Student: How does a small helical protein grip a site made mostly of greasy and aromatic side chains, glycines and alanines, with few polar groups to pair with? The target is a DUF1569 domain-containing protein from Burkholderiales, and the design is a 63-residue minibinder.

Target sequence: MNTDHLDEARPALHRRRILLAGGALLAGTVAAGAGYVVTHSDHPIAMADFSDLAHAMRTLERLRETPLHTRSGWDLPQVLHHAAQSVEYSLDGFPQPKPAWFRASLGTVAFAVFSARGRMSHGLEEPIPGAPAIASGQPLNAAVDHLMTALNRFERHTATLAPHFAYGALSKPEYTRAHLMHLANHWELVDAG

Starting binder: DDEENRHILREFRNFLGDVIDAVLDTIEQLEDAGGDRKESARILTNFFERVLDLFIRFIPKVV

Structure prediction before any mutation:
């Protein structure tokens, strides 16, 4: 009959204060995150062995004489062939891109965050969507050759690059950085044993 | 496809839930700080780092 606004208003007022405080924190976080990305130069890639293509190529060449091991579920030749696939697809086109809305939104933000940090975070045993499987136990030198050949082809490439399956369109400097961060991310589990 | 979209959206929902938890915890911590500027700045910095970490951990689940 008559509204009892005082009894119903107490929980609503408390929820409204929580929602307003939460909204302010989220808005502040978005603004701070945007400010951080806009105002910071990209950090150096978090692993010196992959700080640029020249360092990456020397790191890979050293594997021929000083083999390393990986603690991931993939062996080292699988990691190298997987990285080579990613580099080749940046030139030739990825077989199964993520949905366009994802690449335009969450994927774009993810790359900006990873690039600002100089460090990527991917599933280290996740194949590229639609890529052929990579058998374990393959010869190391062939996998090194595969990746170094792909990186050389990428370095010399001057035409339009294919969109990344998750991050969308990347410039040559951005893609170079993406490839180096991708290798560095897998290398976090690589050591002398 | 529709299954991939549902997977991405489900993981994103979980991420948002974790962010909401971080917001609620942070509000409580700020209330406990009682207006102390140094403590409040530390709490807000920790909140930003927590949300960034949540996002970084979410991305591999959908990439």
């Amino acid at each position: 009959m008559n509204t009892d606004h005082l009894d119903e208003a107490r929980p609503a007022l408390h929820r409204r204060r929580i929602l307003l405080a939460g909204g302010a924190l989220l808005a502040g976080t978005v603004a701070a995150g945007a400010g951080y990305v806009v105002t910071h130069s990209d950090h150096p890639i978090a692993m010196a062995d992959f700080s640029d293509l020249a360092h990456a190529m020397r790191t890979l060449e050293r594997l021929r004489e000083t083999p390393l091991h990986t603690r991931s579920g993939w062996d080292l030749p699988q990691v190298l062939h997987h990285a080579a696939q990613s580099v080749e697809y940046s030139l030739d086109g990825f077989p199964q891109p993520k949905p366009a809305w994802f690449r335009a939104s969450l994927g774009t933000v993810a790359f900006a965050v990873f690039s600002a940090r100089g460090r990527m975070s991917h599933g280290l045993e996740e194949p590229i969507p639609g890529a052929p499987a990579i058998a374990s136990g393959q010869p190391l030198n062939a996998a090194v050759d595969h990746l170094m050949t792909a990186l050389n082809r990428f370095e010399r490439h001057t035409a339009t690059l294919a969109p990344h399956f998750a991050y969308g369109a990347l410039s040559k400097p951005e893609y170079t950085r993406a490839h180096l961060m991708h290798l560095a991310n897998h290398w976090e589990l690589v050591d002398a044993g | 496809d529709d299954e991939e979209n549902r997977h991405i959206l489900r993981e994103f929902r979980n991420f948002l839930g974790d962010v909401i938890d971080a917001v609620l915890d942070t509000i409580e911590q700020l209330e406990d700080a009682g207006g102390d500027r140094k403590e409040s700045a530390r709490i807000l910095t920790n909140f930003f780092e927590r949300v960034l970490d949540l996002f970084i951990r979410f991305i591999p689940k959908v990439v």

Tutor: It has to match shapes and cover nonpolar surface while leaving polar groups with water or a partner. All the structures and binding effects we discuss are inferred by computation, not observed in experiments.

Student: What happens with I to M at position 8, in the binder's first helix, and V to E at position 63, at its tail?

Tutor: This candidate is predicted to bind much more weakly than the start, our baseline. Binder I8 lies against target P99, W101 and F102, and binder V63 against target F102, F165 and A166. The candidate cannot be placed reliably, so its contacts are unknown. A charge among those rings may be costly, though flexible methionine could also contribute.

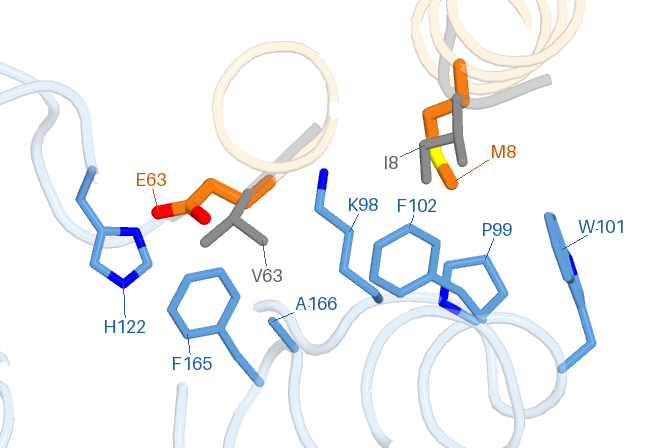
I to M at position 8 and V to E at position 63, with old side chains gray, new ones orange, and target residues, including W101, F102 and F165, blue. Each close-up shows one of several predicted models, with close polar atoms joined by dashes; the text counts only contacts that most of the models share.

Student: And I to L at position 59 with V to L at position 62, in the second helix?

Tutor: The pair is predicted to bind far more weakly. In the baseline, I59 meets target A110 and F114, while V62 touches target F102 and makes a backbone hydrogen bond to target K98. No dependable arrangement emerges for the leucines. They are greasy too, which suggests that shape matters at one or both positions.

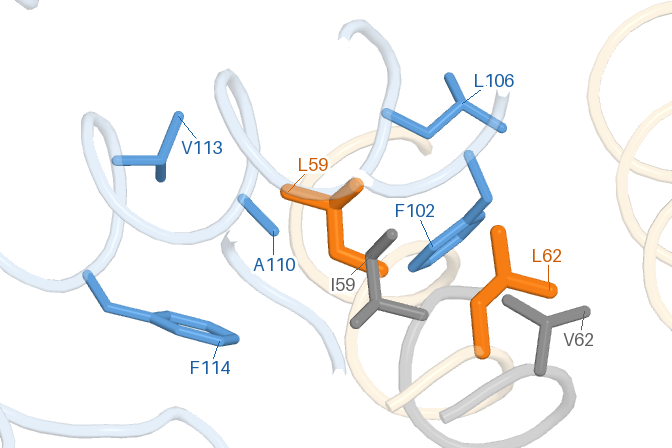
I to L at position 59 and V to L at position 62, with target F102, A110 and F114.

Student: What about V to D at position 23 and L to W at position 52, one in each helix?

Tutor: That design is predicted to bind more weakly. Binder V23 covers target G22 and L26, whereas aspartate keeps only G22. Binder L52 just grazes target V113; tryptophan rests on it and on target R117. Binder I27 and L44 also gain contacts, but perhaps too little to repay putting a charge against a nonpolar helix.

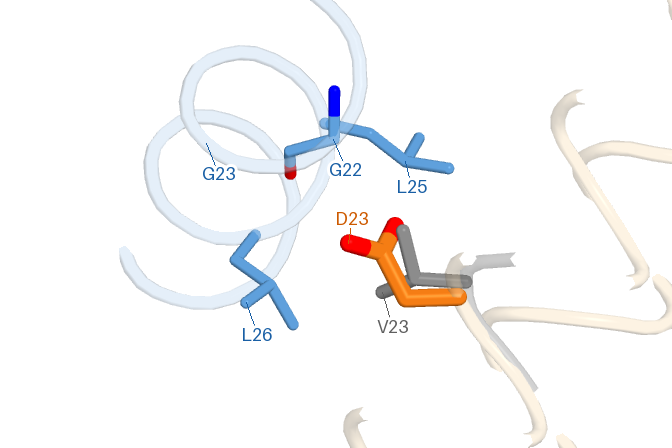
V to D at position 23, with target G22 and L26.

Student: Suppose L to E at position 52 comes with L to V at position 24.

Tutor: Together they are predicted to make the design bind more weakly. Position 24 loses its faint touch on target I18. Binder E52 lies against target V113, and binder V23 gains target L25. Drawing glutamate away from water may be the cost, though the substitutions are not separated.

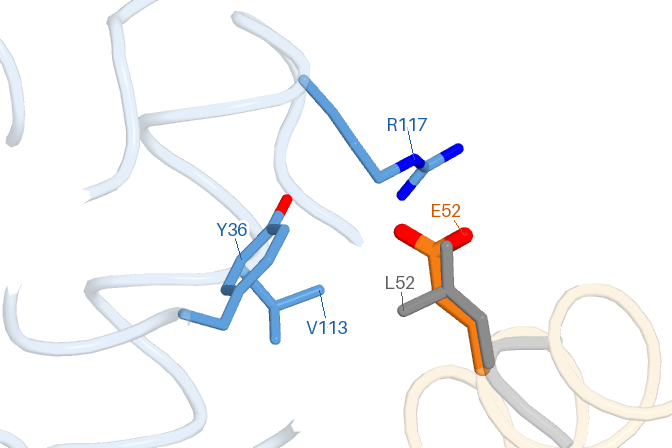
L to E at position 52, with target V113 and R117.

Student: How do I to L at position 27 and F to L at position 55 fare?

Tutor: The candidate is predicted to bind much more weakly, and its placement is uncertain. The baseline's I27 sits on target A21 and L25, and its F55 spans target V109, A110 and V113. Leucine may cover that patch less well than a broad ring does.

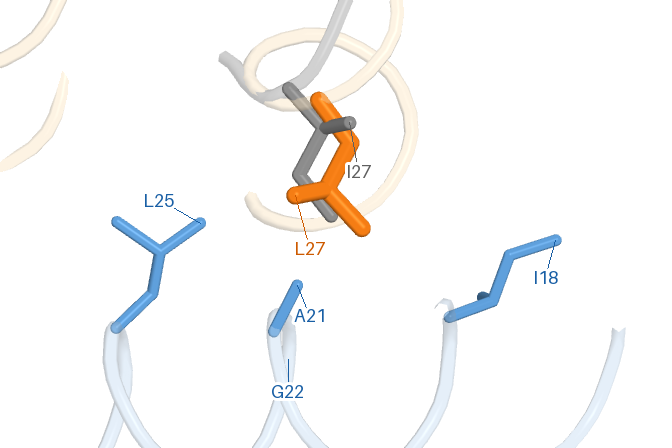
I to L at position 27, with target A21 and L25.

Student: And F to A at position 55 with V to I at position 62?

Tutor: This one is also predicted to bind far more weakly. There is no trustworthy complex to inspect, but alanine removes the ring lying over target V109, A110 and V113, and isoleucine's extra carbon could crowd target F102.

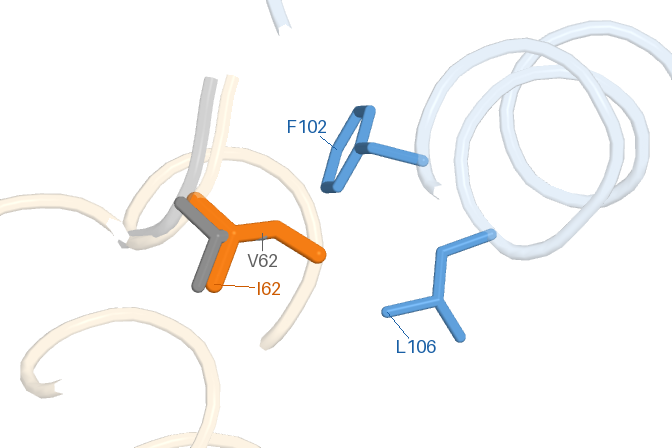
V to I at position 62, with target F102 and L106.

Student: What of F to M at position 55 with V to Y at position 23?

Tutor: Again the design is predicted to bind much more weakly, with no settled placement. Tyrosine may be too bulky where valine meets target G22 and L26. Every replacement of binder F55 fares similarly, hinting that the ring matters, although each comes with another substitution.

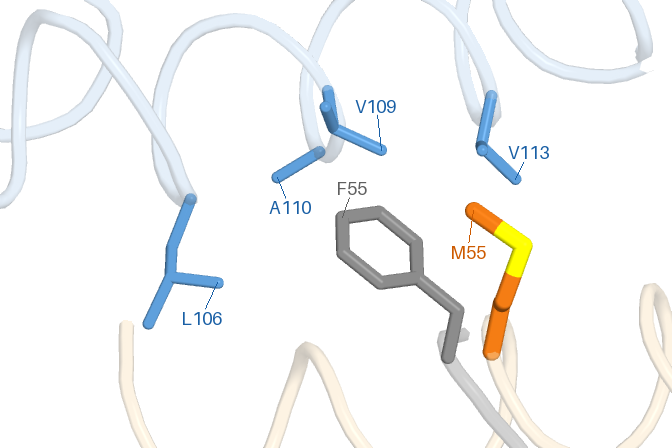
F to M at position 55, with target V109, A110 and V113.

Student: Early in the first helix, what follows from N to F at position 5 and L to F at position 9?

Tutor: The result is predicted to bind more weakly. Binder N5 trades its hydrogen bond to target W101 for a nonpolar contact, and F9 loses the hold that L9 has on that ring. Binder I8 also lets go of target P99, and binder F12 of target L106, so the added bulk may shift the helix.

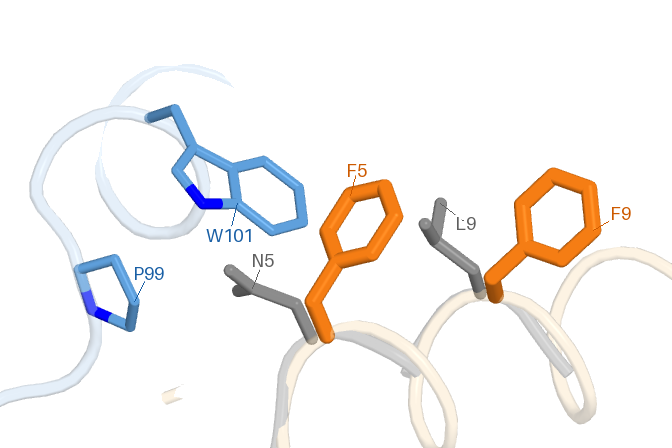
N to F at position 5 and L to F at position 9, with target P99 and W101.

Student: What about F to W at position 12 and I to K at position 59?

Tutor: That candidate is predicted to bind far more weakly, and its contacts cannot be read with confidence. Tryptophan enlarges the ring that meets target L106, while lysine brings a charge to where isoleucine covers target A110 and F114. Either could spoil the fit.

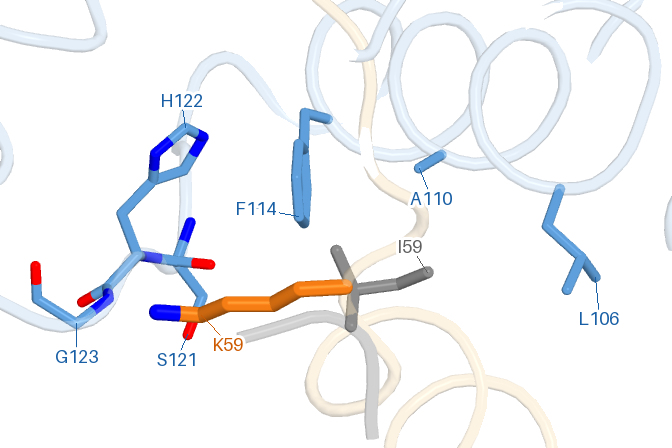
I to K at position 59, laid onto the baseline's pose, with target A110 and F114.

Student: And E to V at position 4 with N to S at position 5?

Tutor: This design is predicted to bind more tightly, and it becomes the baseline. Binder V4 keeps the contact with target P99 but gives up E4's salt bridge to target K98. Binder S5 retains the hydrogen bond to target W101 and also nestles against it. Elsewhere, binder V63 loses its backbone hydrogen bond to K98. Exposed salt bridges often contribute little, so a closer fit may outweigh the losses, but neither substitution can be credited alone.

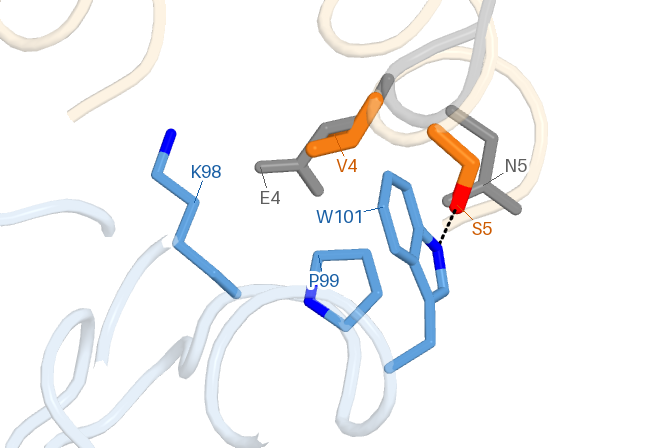
E to V at position 4 and N to S at position 5, with target K98, P99 and W101.

Student: With V4 and S5 in place, what do I to H at position 8 and L to F at position 9 do?

Tutor: They give a design predicted to bind much more weakly, without a reliable placement. Polar histidine may suit the cluster of target P99, W101 and F102 less well than isoleucine. Phenylalanine again replaces the leucine beside W101 and may share the blame.

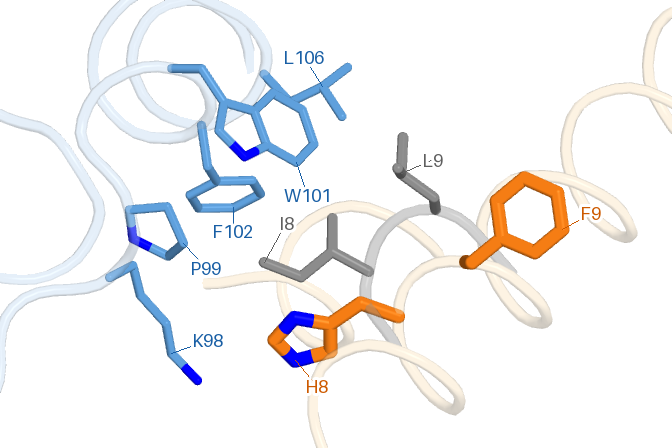
I to H at position 8 and L to F at position 9, laid onto the baseline's pose, with target P99, W101 and F102.

Student: How about I to R at position 8 and V to E at position 62?

Tutor: The pair is predicted to bind far more weakly. Both original side chains touch target F102, and both replacements are charged. One might imagine glutamate pairing with target K98, but no credible complex supports that. Losing the greasy cover around F102 is a plausible cause.

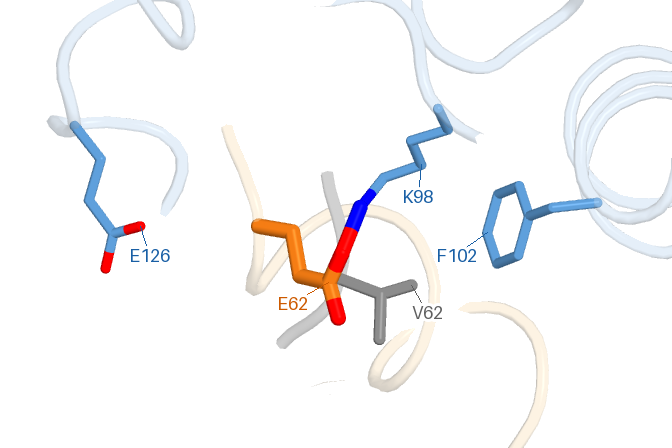
V to E at position 62, with target K98 and F102.

Student: What comes of F to V at position 58 and V to A at position 63?

Tutor: With these, the binder is predicted to bind much more weakly. Its F58 leans on target L106, and its V63 on target F102, F165 and A166. The new contacts are unresolved, but smaller side chains would probably leave gaps despite remaining nonpolar.

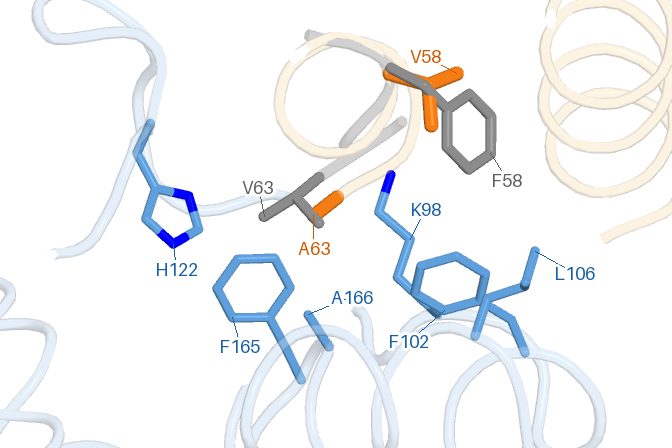
F to V at position 58 and V to A at position 63, with target F102, L106 and F165.

Student: And F to W at position 58 with E to T at position 31?

Tutor: This candidate is predicted to bind more weakly. Tryptophan reaches target L106 just as phenylalanine does, and threonine, in the first helix, loses only a glancing contact with target H14. The contacts do not explain the decline.

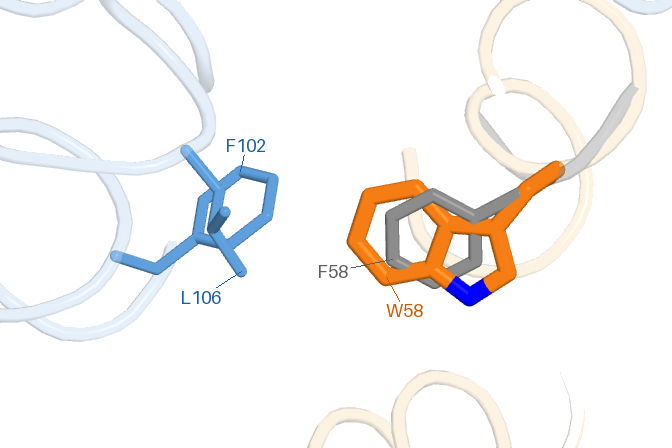
F to W at position 58, with target F102 and L106.

Student: In the second helix, what about F to Y at position 47 and P to R at position 60?

Tutor: The design is predicted to bind more tightly, so both substitutions join the baseline. Binder F47 only brushes target L25 and T29, whereas tyrosine settles on L25 and hydrogen bonds to T29. Binder P60 touches target H122; arginine instead lies along target S121 and hydrogen bonds to it, while binder V63 picks up H122. Pairing with these polar residues may help, as may removing a proline from a helix, but their shares are unknown.

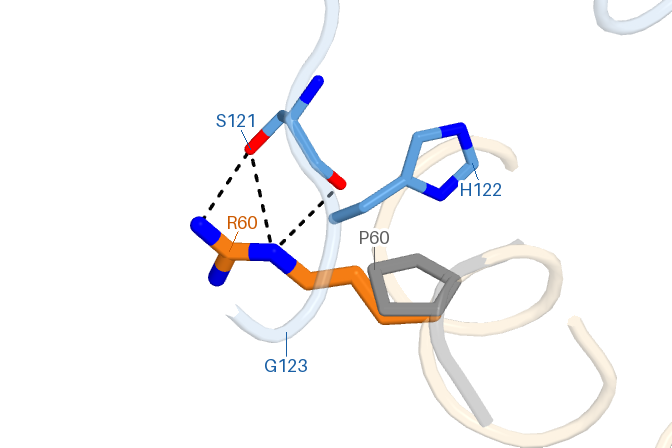
P to R at position 60, with target S121 and H122.

Student: From there, what happens with I to P at position 56 and R to H at position 60?

Tutor: That candidate is predicted to bind more weakly. Binder I56 contacts target F114 and R117, and proline keeps only F114. Histidine exchanges target S121 for contact with target H122 and a hydrogen bond to the backbone of target G123. That may be a poor trade, or proline may distort the helix.

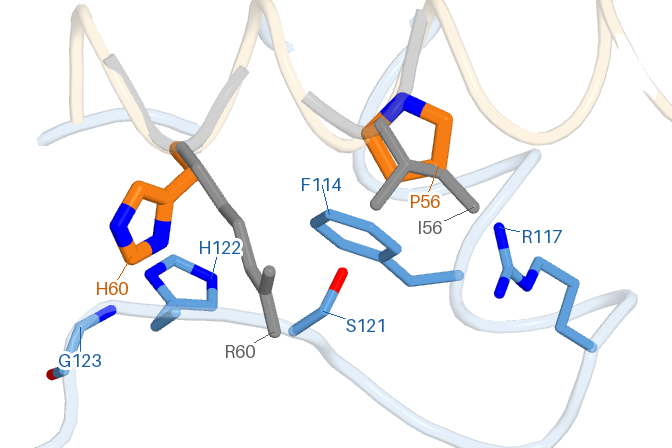
I to P at position 56 and R to H at position 60, with target F114, R117, S121 and H122.

Student: Which design comes out best overall?

Tutor: The one carrying E to V at position 4, N to S at position 5, F to Y at position 47 and P to R at position 60. It is predicted to bind much more tightly than the start, with a confidently modelled interface.

Final binder: DDEVSRHILREFRNFLGDVIDAVLDTIEQLEDAGGDRKESARILTNYFERVLDLFIRFIRKVV

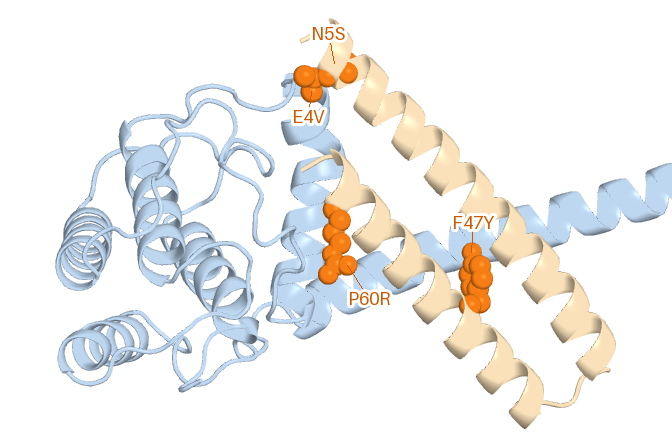
The whole final complex, with the target pale blue, the binder pale orange and side chains that differ from the start as orange spheres.

Student: So what does this target want from a binder?

Tutor: The predictions favor a closely fitted nonpolar face. Branched binder residues I8, V62 and V63 surround target F102, with binder L9 on target W101. The binder's F12, F55 and F58 rings, with its I56 and I59, cover the target helix from L106 to R117. Binder V23, T26, I27 and F48 cover the target stretch from A21 to A32.

Around that face, they favor compact V4 and S5 beside target P99 and W101, and hydrogen bonds from Y47 and R60 to target T29 and S121. They disfavor charges on the greasy patches, shrinking or reshaping the central side chains, bulky rings at binder positions 5 and 9, and proline at 56. Because the substitutions come in pairs, each preference at a single position remains an inference.